Q: The site on this putative IS110 family transposase from Alphaproteobacteria mixes positively charged arginines and lysines with exposed hydrophobic side chains. How can a 94-residue minibinder cover the greasy surface while accommodating the charges?

The target is: MHGSIRVRPAGSAKVSDLVAIGSRLIANGRLAKTDRVDAALLAKMGALLELRADQPKSETLHDLKQLATARLALIKDRTAAKARLAATTHVLPSQQIKRRLKQIERDLSQVTEAIDAIVAADKDLAARAEILTSIPGIAKVTACAILTEMPELGHLSGKKAAALAGLAPISRQSGKWQGKERIQGGRASVRRAVYLPAVVATRFNPDMKAKYEHLISTGKCKKLAITAVMRKLIVTANALLRDQRKWGEYPA

The starting binder is: MDEYDQDLLQELVDYALDYSDGYEGISKEDFLEKVRDIIESLDDEDIVEKLREVLKAMEKIEDPEDILDIIFQFLYAVMNGSDAFFEFLKEFNQ

This is the structural model for those sequences.
Amino acid sequence: MHGSIRVRPAGSAKVSDLVAIGSRLIANGRLAKTDRVDAALLAKMGALLELRADQPKSETLHDLKQLATARLALIKDRTAAKARLAATTHVLPSQQIKRRLKQIERDLSQVTEAIDAIVAADKDLAARAEILTSIPGIAKVTACAILTEMPELGHLSGKKAAALAGLAPISRQSGKWQGKERIQGGRASVRRAVYLPAVVATRFNPDMKAKYEHLISTGKCKKLAITAVMRKLIVTANALLRDQRKWGEYPA
Amino acid sequence: MDEYDQDLLQELVDYALDYSDGYEGISKEDFLEKVRDIIESLDDEDIVEKLREVLKAMEKIEDPEDILDIIFQFLYAVMNGSDAFFEFLKEFNQ
């Protein structure tokens, strides 16, 4: 019986409001099947996040999320502007694009400095960032992006950590895999952060090398093996944060 | 390394994996041309110079698996700020 009257919380909209609205819309059949699944998942994640006692202050995490979002938008703008410059031969639009690129680089530096300052001022975030940056190839800015996009990392099962990063196996191996990942990846910045670390780990980490070589020996293509190593890296990062241990303190 | 160059290096790895797997019959010449295009697009002059040394080495290497290995070593050295690999490459390229 799910048609009971819901009491709205006082004040601003919260995760509990989303749960109530989603449940009512599902009960009334007003959400598409896909939207109902997404709403239910978001409600469960929000409830889990609200129950955690040792999280960074919500205002600090909110500021980091806004800065990380702004940084990602600037990176996309830079990529688009560089592509336009490469296609441009006339001096006037070329000069205009170059000026925009310089402004974007200044803004990226400012946002990066603001992120670094927030992390440095919070001892819990700084400790977690040090653990993440101990993983070869993860810079401090990348570690901060992981912390803001997956604040629950260190408190999840390994399967949940990989799933939330959007590293679950693709049901089909056709060209749609790449397009689907680009469209549906809610944690795309996390996947970008661990790609090159996973690549080098197949060479320079005995456990990851063994996993990679085993998958190759069973007939998997290299891209699928790299994806599996990426998942294992996220699971490892979750365990390192949980145990408050740095990379290299794990047995090979 | 900034994220623009990181995206280009990820593109390089992605294509190198396809090349080493024999996907769509990518030739060594097609692969090396892609590497040259990435060098032209990279912003960081230190990464450009280092990838040029890698390109010279790859021209001498025939086995796609060895080409992939040298790319992985390049990435590790760049990500960790190590110059030892590139000193080896300069000797290999002589």

A: Substitutions in the binder can offer clues. Every structure and outcome here is a computed prediction, untested by experiment.

Q: Take Y4E with D69E. Binder Y4 grazes target R78, T79 and K82, and D69, in binder helix 4, forms a salt bridge with target R203. True or false: this mutant is predicted to bind less tightly than the start.

A: True, by a wide margin. It has no reliable bound structure to explain why. Glutamate keeps the charge at 69 but may be too long, or Y4E may be responsible.

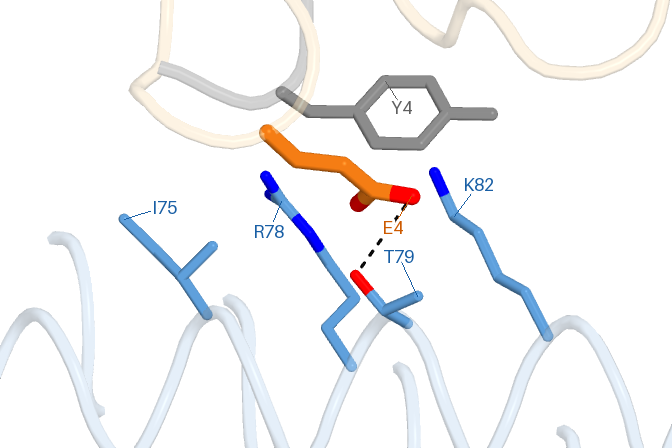
Y4E is shown near target R78, T79 and K82, with the old side chain gray, the new one orange and target residues blue. These views use one predicted model apiece and draw its polar contacts as dashes; a bond that most other predictions lack is treated as absent in the text.

Q: Back on the starting binder, E3 pairs with target R71 and R192 and touches I75, while D18 pairs with target K223 and D69 with target R203. Is E3V, D18S, D69N expected to keep, gain or lose binding?

A: Likely to lose it. V3 retains only target I75, and S18 and N69 make hydrogen bonds in place of salt bridges. Removing three negative charges probably weakens attraction to this basic site.

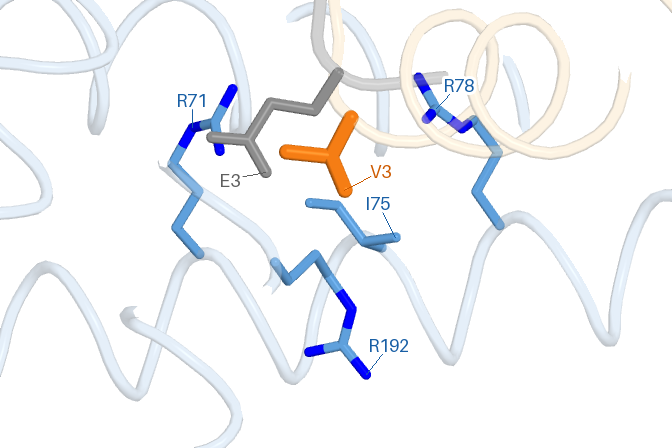
E3V is shown with target R71, I75, R78 and R192.

Q: Binder V13 rests on target Y195 and V199, and Y76 on target V200 and F204. Is V13E with Y76F bad news?

A: Yes, predicted binding suffers badly, and the binder cannot be placed with confidence. A carboxylate against hydrophobic surface is a plausible cause, though the missing tyrosine hydroxyl could also matter.

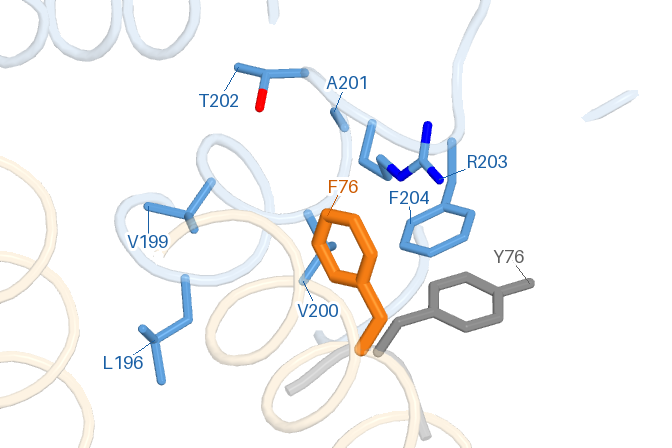
Y76F is laid onto the earlier pose, near target V200, R203 and F204.

Q: Binder Q6 hydrogen-bonds to the target's R192 backbone, D37 has no steady contact, and M79 covers target G137, L196, P197 and V200. Would Q6E, D37E, M79L be a gain or a loss?

A: Neither, as modelled, so the starting design stays. E6 gives up the hydrogen bond, while L79 keeps target L196 and V200, which may be enough hydrophobic cover.

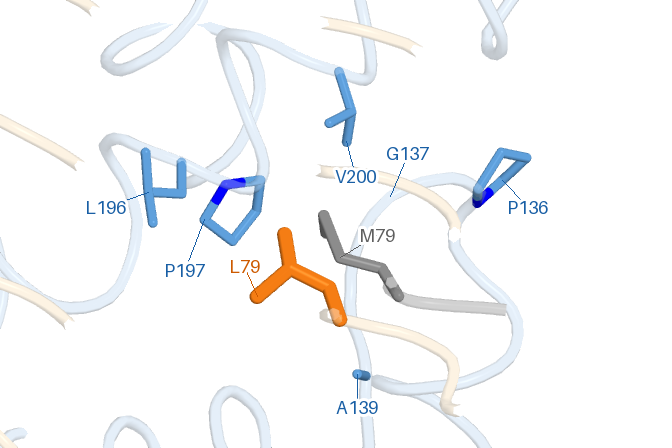
M79L is shown with target G137, L196, P197 and V200.

Q: Binder N80 only brushes target P136, and L89 has no lasting contact. Where does N80Y with L89M stand against the start?

A: Ahead in predicted binding, and both substitutions carry forward. Y80 lies against target G137 and hydrogen-bonds to its backbone, as binder M79 leaves that glycine. M89 makes no steady contact, so the tyrosine reaching this target loop is the likelier cause, although it is not tested alone.

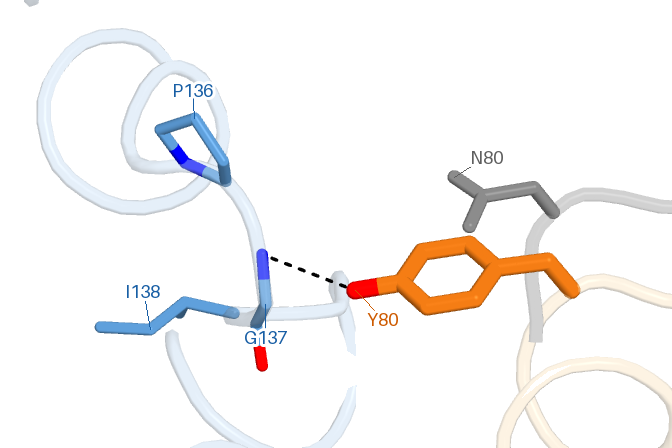
N80Y is shown beside target P136, G137 and I138.

Q: In that design, E3 pairs with target R71 and contacts I75 and R192, Y4 touches target T79, and D21 holds target K222 by salt bridge and backbone hydrogen bond. Is binding preserved, improved or reduced after E3Y, Y4M, D21N?

A: Reduced, in the prediction. Y3 lies against target R71, I75 and R192, and M4 against target R78, but N21 hardly reaches target K222. The new packing apparently cannot replace the lost charge pairing.

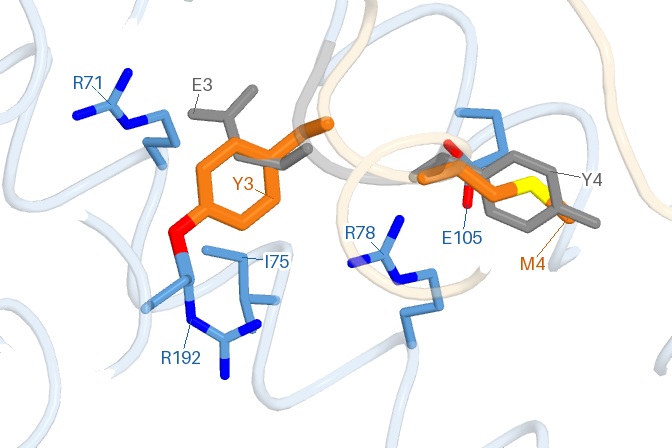
E3Y and Y4M are shown near target R71, I75, R78 and R192, with the old binder laid onto the new pose.

Q: Binder Q6 bonds to the target's R192 backbone, and L68 leans on target K222. True or false: Q6F with L68W should bind less tightly than the best design so far.

A: True, as computed. F6 meets target L196, W68 touches target V199 and K222, and the binder shifts, losing contacts from V13 to target Y195 and from M79 to target P197. The bulky rings may disturb how the helices sit.

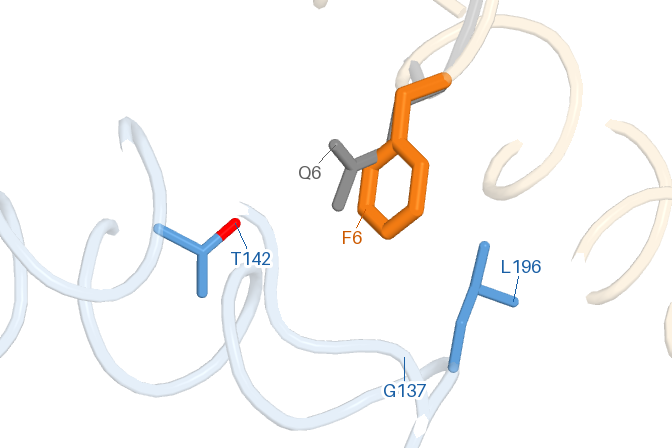
Q6F is shown near target G137, T142 and L196, with the old binder laid onto the new pose.

Q: Binder Q10 bonds to the target's R192 backbone and touches its Y195 and L196. Y76 covers target V200 and F204, and M79 target L196, P197 and V200. Should Q10M, Y76F, M79Y keep, gain or lose binding?

A: It is expected to lose binding. M10 packs without the hydrogen bond and F76 keeps its partners, but Y79 loses target V200, and binder Y80 stops packing against target G137. A rigid ring at 79 may fit less well than methionine or leucine.

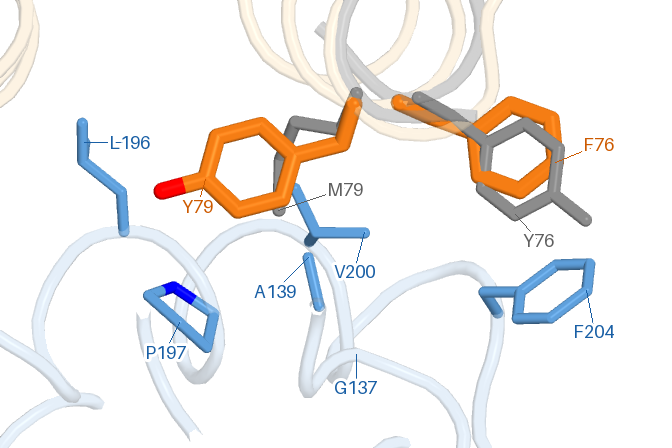
M79Y and Y76F are shown with target L196, P197, V200 and F204.

Q: Binder E3 engages target R71, I75 and R192, Q10 target R192, Y195 and L196, and S20 hydrogen-bonds to target K222. Is E3Q, Q10E, S20G bad news?

A: Yes, modelled binding suffers. Q3 keeps only target I75, E10 loses its bond to the target backbone, and G20 scarcely meets target K222. The polar losses probably add up.

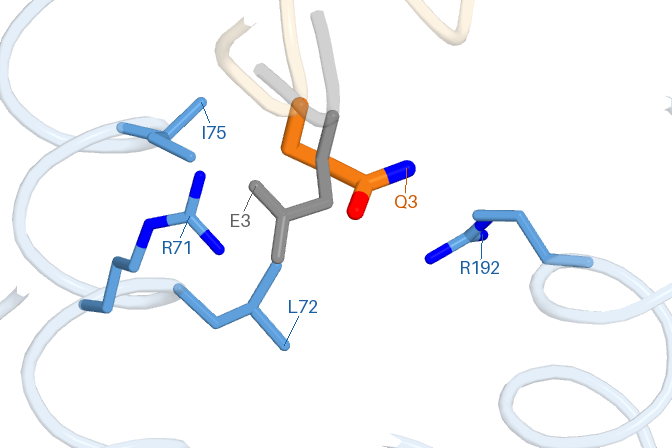
E3Q is shown with target R71, L72, I75 and R192.

Q: Binder Y4 touches target T79, D7 pairs with target R192, and Y80 holds target G137. Would Y4R, D7E, Y80Q be a gain or a loss?

A: A large predicted loss. R4 sits against the likewise positive target K82, E7 pairs with target R78 instead, and Q80 has no stable partner. Salt bridges from binder D2 and D43 also vanish. Repulsion and the lost loop contact are both plausible causes.

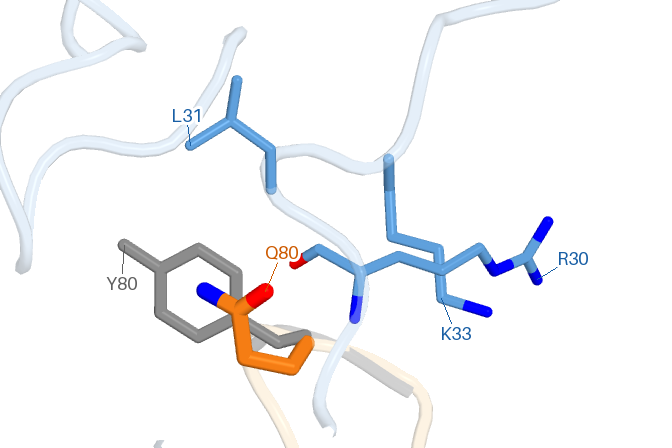
Y80Q is shown with target R30, L31 and K33, with the old binder laid onto the new pose.

Q: Binder D21 grips target K222, F72 rests on target V199 and R203, and Y80 on target G137. Where does D21S, F72S, Y80K stand against the best design so far?

A: Behind it in predicted binding. S21 only grazes target K222, S72 keeps target R203 but loses V199, and K80 finds no steady partner. Any of these losses could contribute.

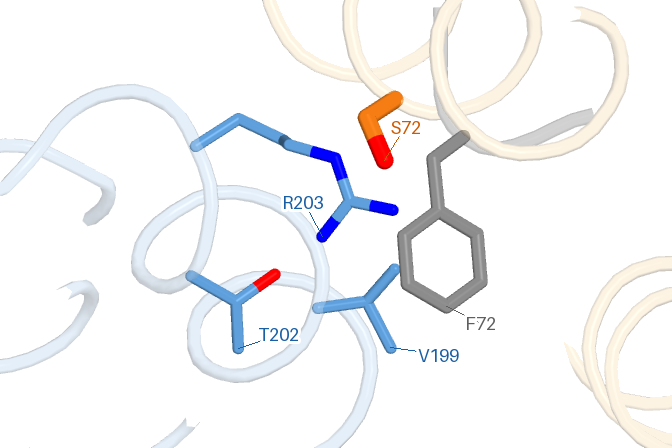
F72S is shown with target V199, T202 and R203.

Q: Binder F72 covers target V199 and R203, L75 target L196, and Y80 target G137. Is binding preserved, improved or reduced with F72V, L75V, Y80V?

A: Sharply reduced, by prediction, with no trustworthy pose to inspect. Valine is short and a weaker helix former than leucine, so three together may cost helix 4 both reach and stability.

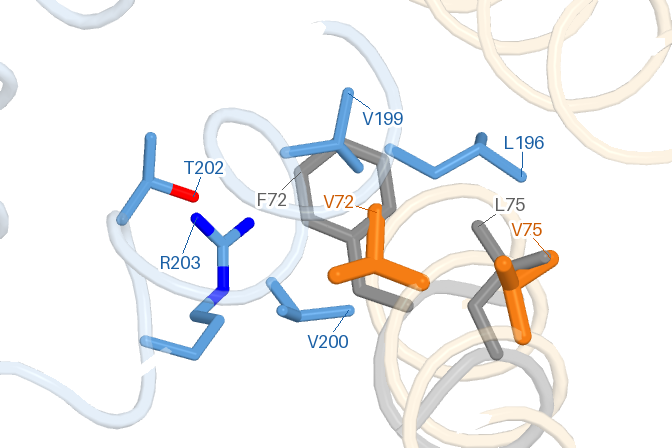
F72V and L75V are laid onto the earlier pose, near target L196, V199 and R203.

Q: Binder L17 lies along target K222 and K223, and D69 pairs with target R203. True or false: L17M with D69F is predicted to bind less tightly than the best design so far.

A: True, far less, and no dependable complex emerges. Every mutant so far that replaces D69 fares worse, hinting that its salt bridge matters, though each carries other substitutions.

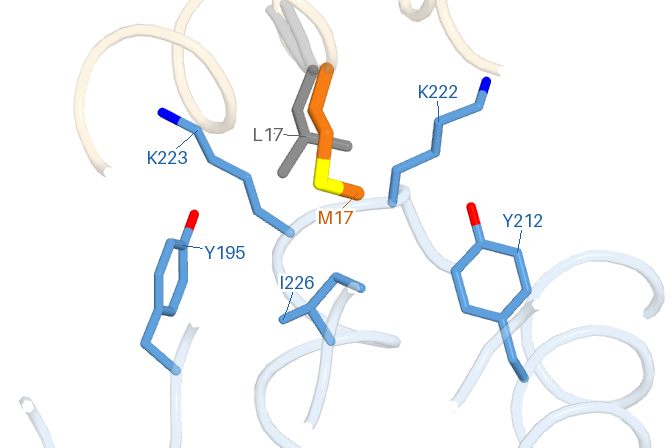
L17M is laid onto the earlier pose, near target K222, K223 and I226.

Q: Binder E65 pairs with target K222, and Y80 bonds to target G137. Is E65Y with Y80Q expected to keep, gain or lose binding?

A: Likely to lose a great deal. Its placement is too uncertain to assign contacts, but giving up both a salt bridge and the ring at the target loop may be the reason.

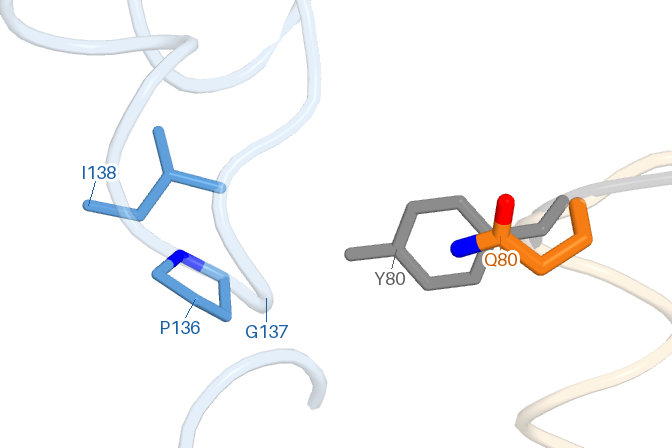
Y80Q is laid onto the earlier pose, beside target P136, G137 and I138.

Q: Binder D7 pairs with target R192, Q10 contacts target R192, Y195 and L196, and V13 target Y195 and V199. Is D7E, Q10I, V13T bad news?

A: No, good news: predicted binding rises, and all three carry forward. E7 keeps the salt bridge, I10 packs against target R192, Y195 and L196, and T13 keeps valine's partners. Binder D14 gains a salt bridge to target K223. Isoleucine may suit this patch, but the credit cannot be divided, and methionine makes similar contacts in a losing mutant.

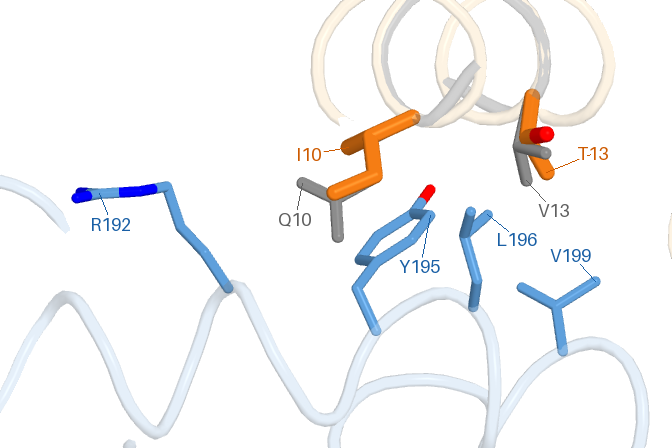
Q10I and V13T are shown with target R192, Y195, L196 and V199, with the old binder laid onto the new pose.

Q: Now binder S20 hydrogen-bonds to target K222, F72 touches only target V199, and F88 has no steady contact. Would S20T, F72L, F88Q be a gain or a loss?

A: A predicted gain, and all three are kept. T20 rests on target K222 without the hydrogen bond, L72 spans target V199 and R203, and Q88 has no steady partner. Binder D69 now also packs against target R203. Leucine may let that arginine settle while retaining a reach that serine and valine lack, though no mutant isolates it.

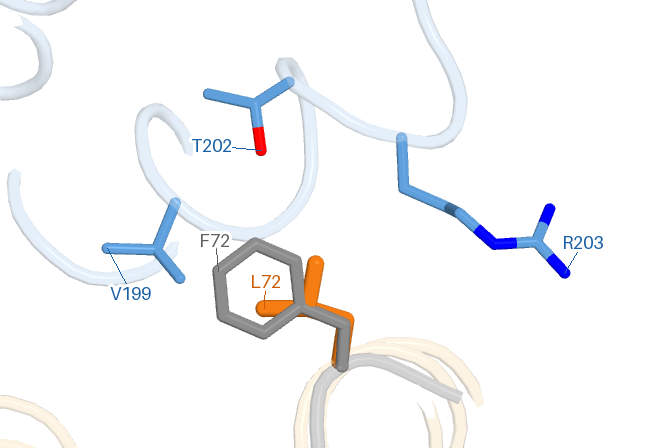
F72L is shown with target V199, T202 and R203.

Q: Which design is best overall?

A: That last one, with D7E, Q10I, V13T, S20T, F72L, N80Y, F88Q and L89M. It is predicted to be far better than the start, and its interface is modelled with confidence.

Its sequence is: MDEYDQELLIELTDYALDYTDGYEGISKEDFLEKVRDIIESLDDEDIVEKLREVLKAMEKIEDPEDILDIILQFLYAVMYGSDAFFEQMKEFNQ

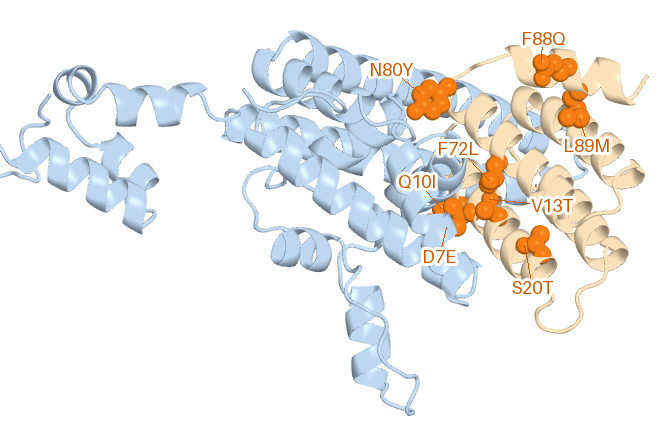
The final complex has the target pale blue, the binder pale orange and side chains that differ from the start as orange spheres.

Q: So what does this target want from a binder?

A: The predictions favor a hydrophobic center edged with acids, carried mainly by binder helices 1 and 4. Moderately sized, uncharged I10, T13, L72, L75 and M79, together with Y76, cover the target patch running from Y195 to F204. Tyrosine at binder position 80 adds packing and backbone hydrogen bonds at the target's G137 loop.

Around the edge, they favor binder E3 facing target R71, an acid at 7 facing target R192, D14 and D18 facing target K223, D21 and E65 facing target K222, and D69 facing target R203. They disfavor removing those acids, placing positive charge near target K82, putting a charge at binder position 13, shrinking 72 to serine or valine, and adding large rings at 6, 68 or 79. Since the substitutions come in groups, each preference at a single position remains an inference.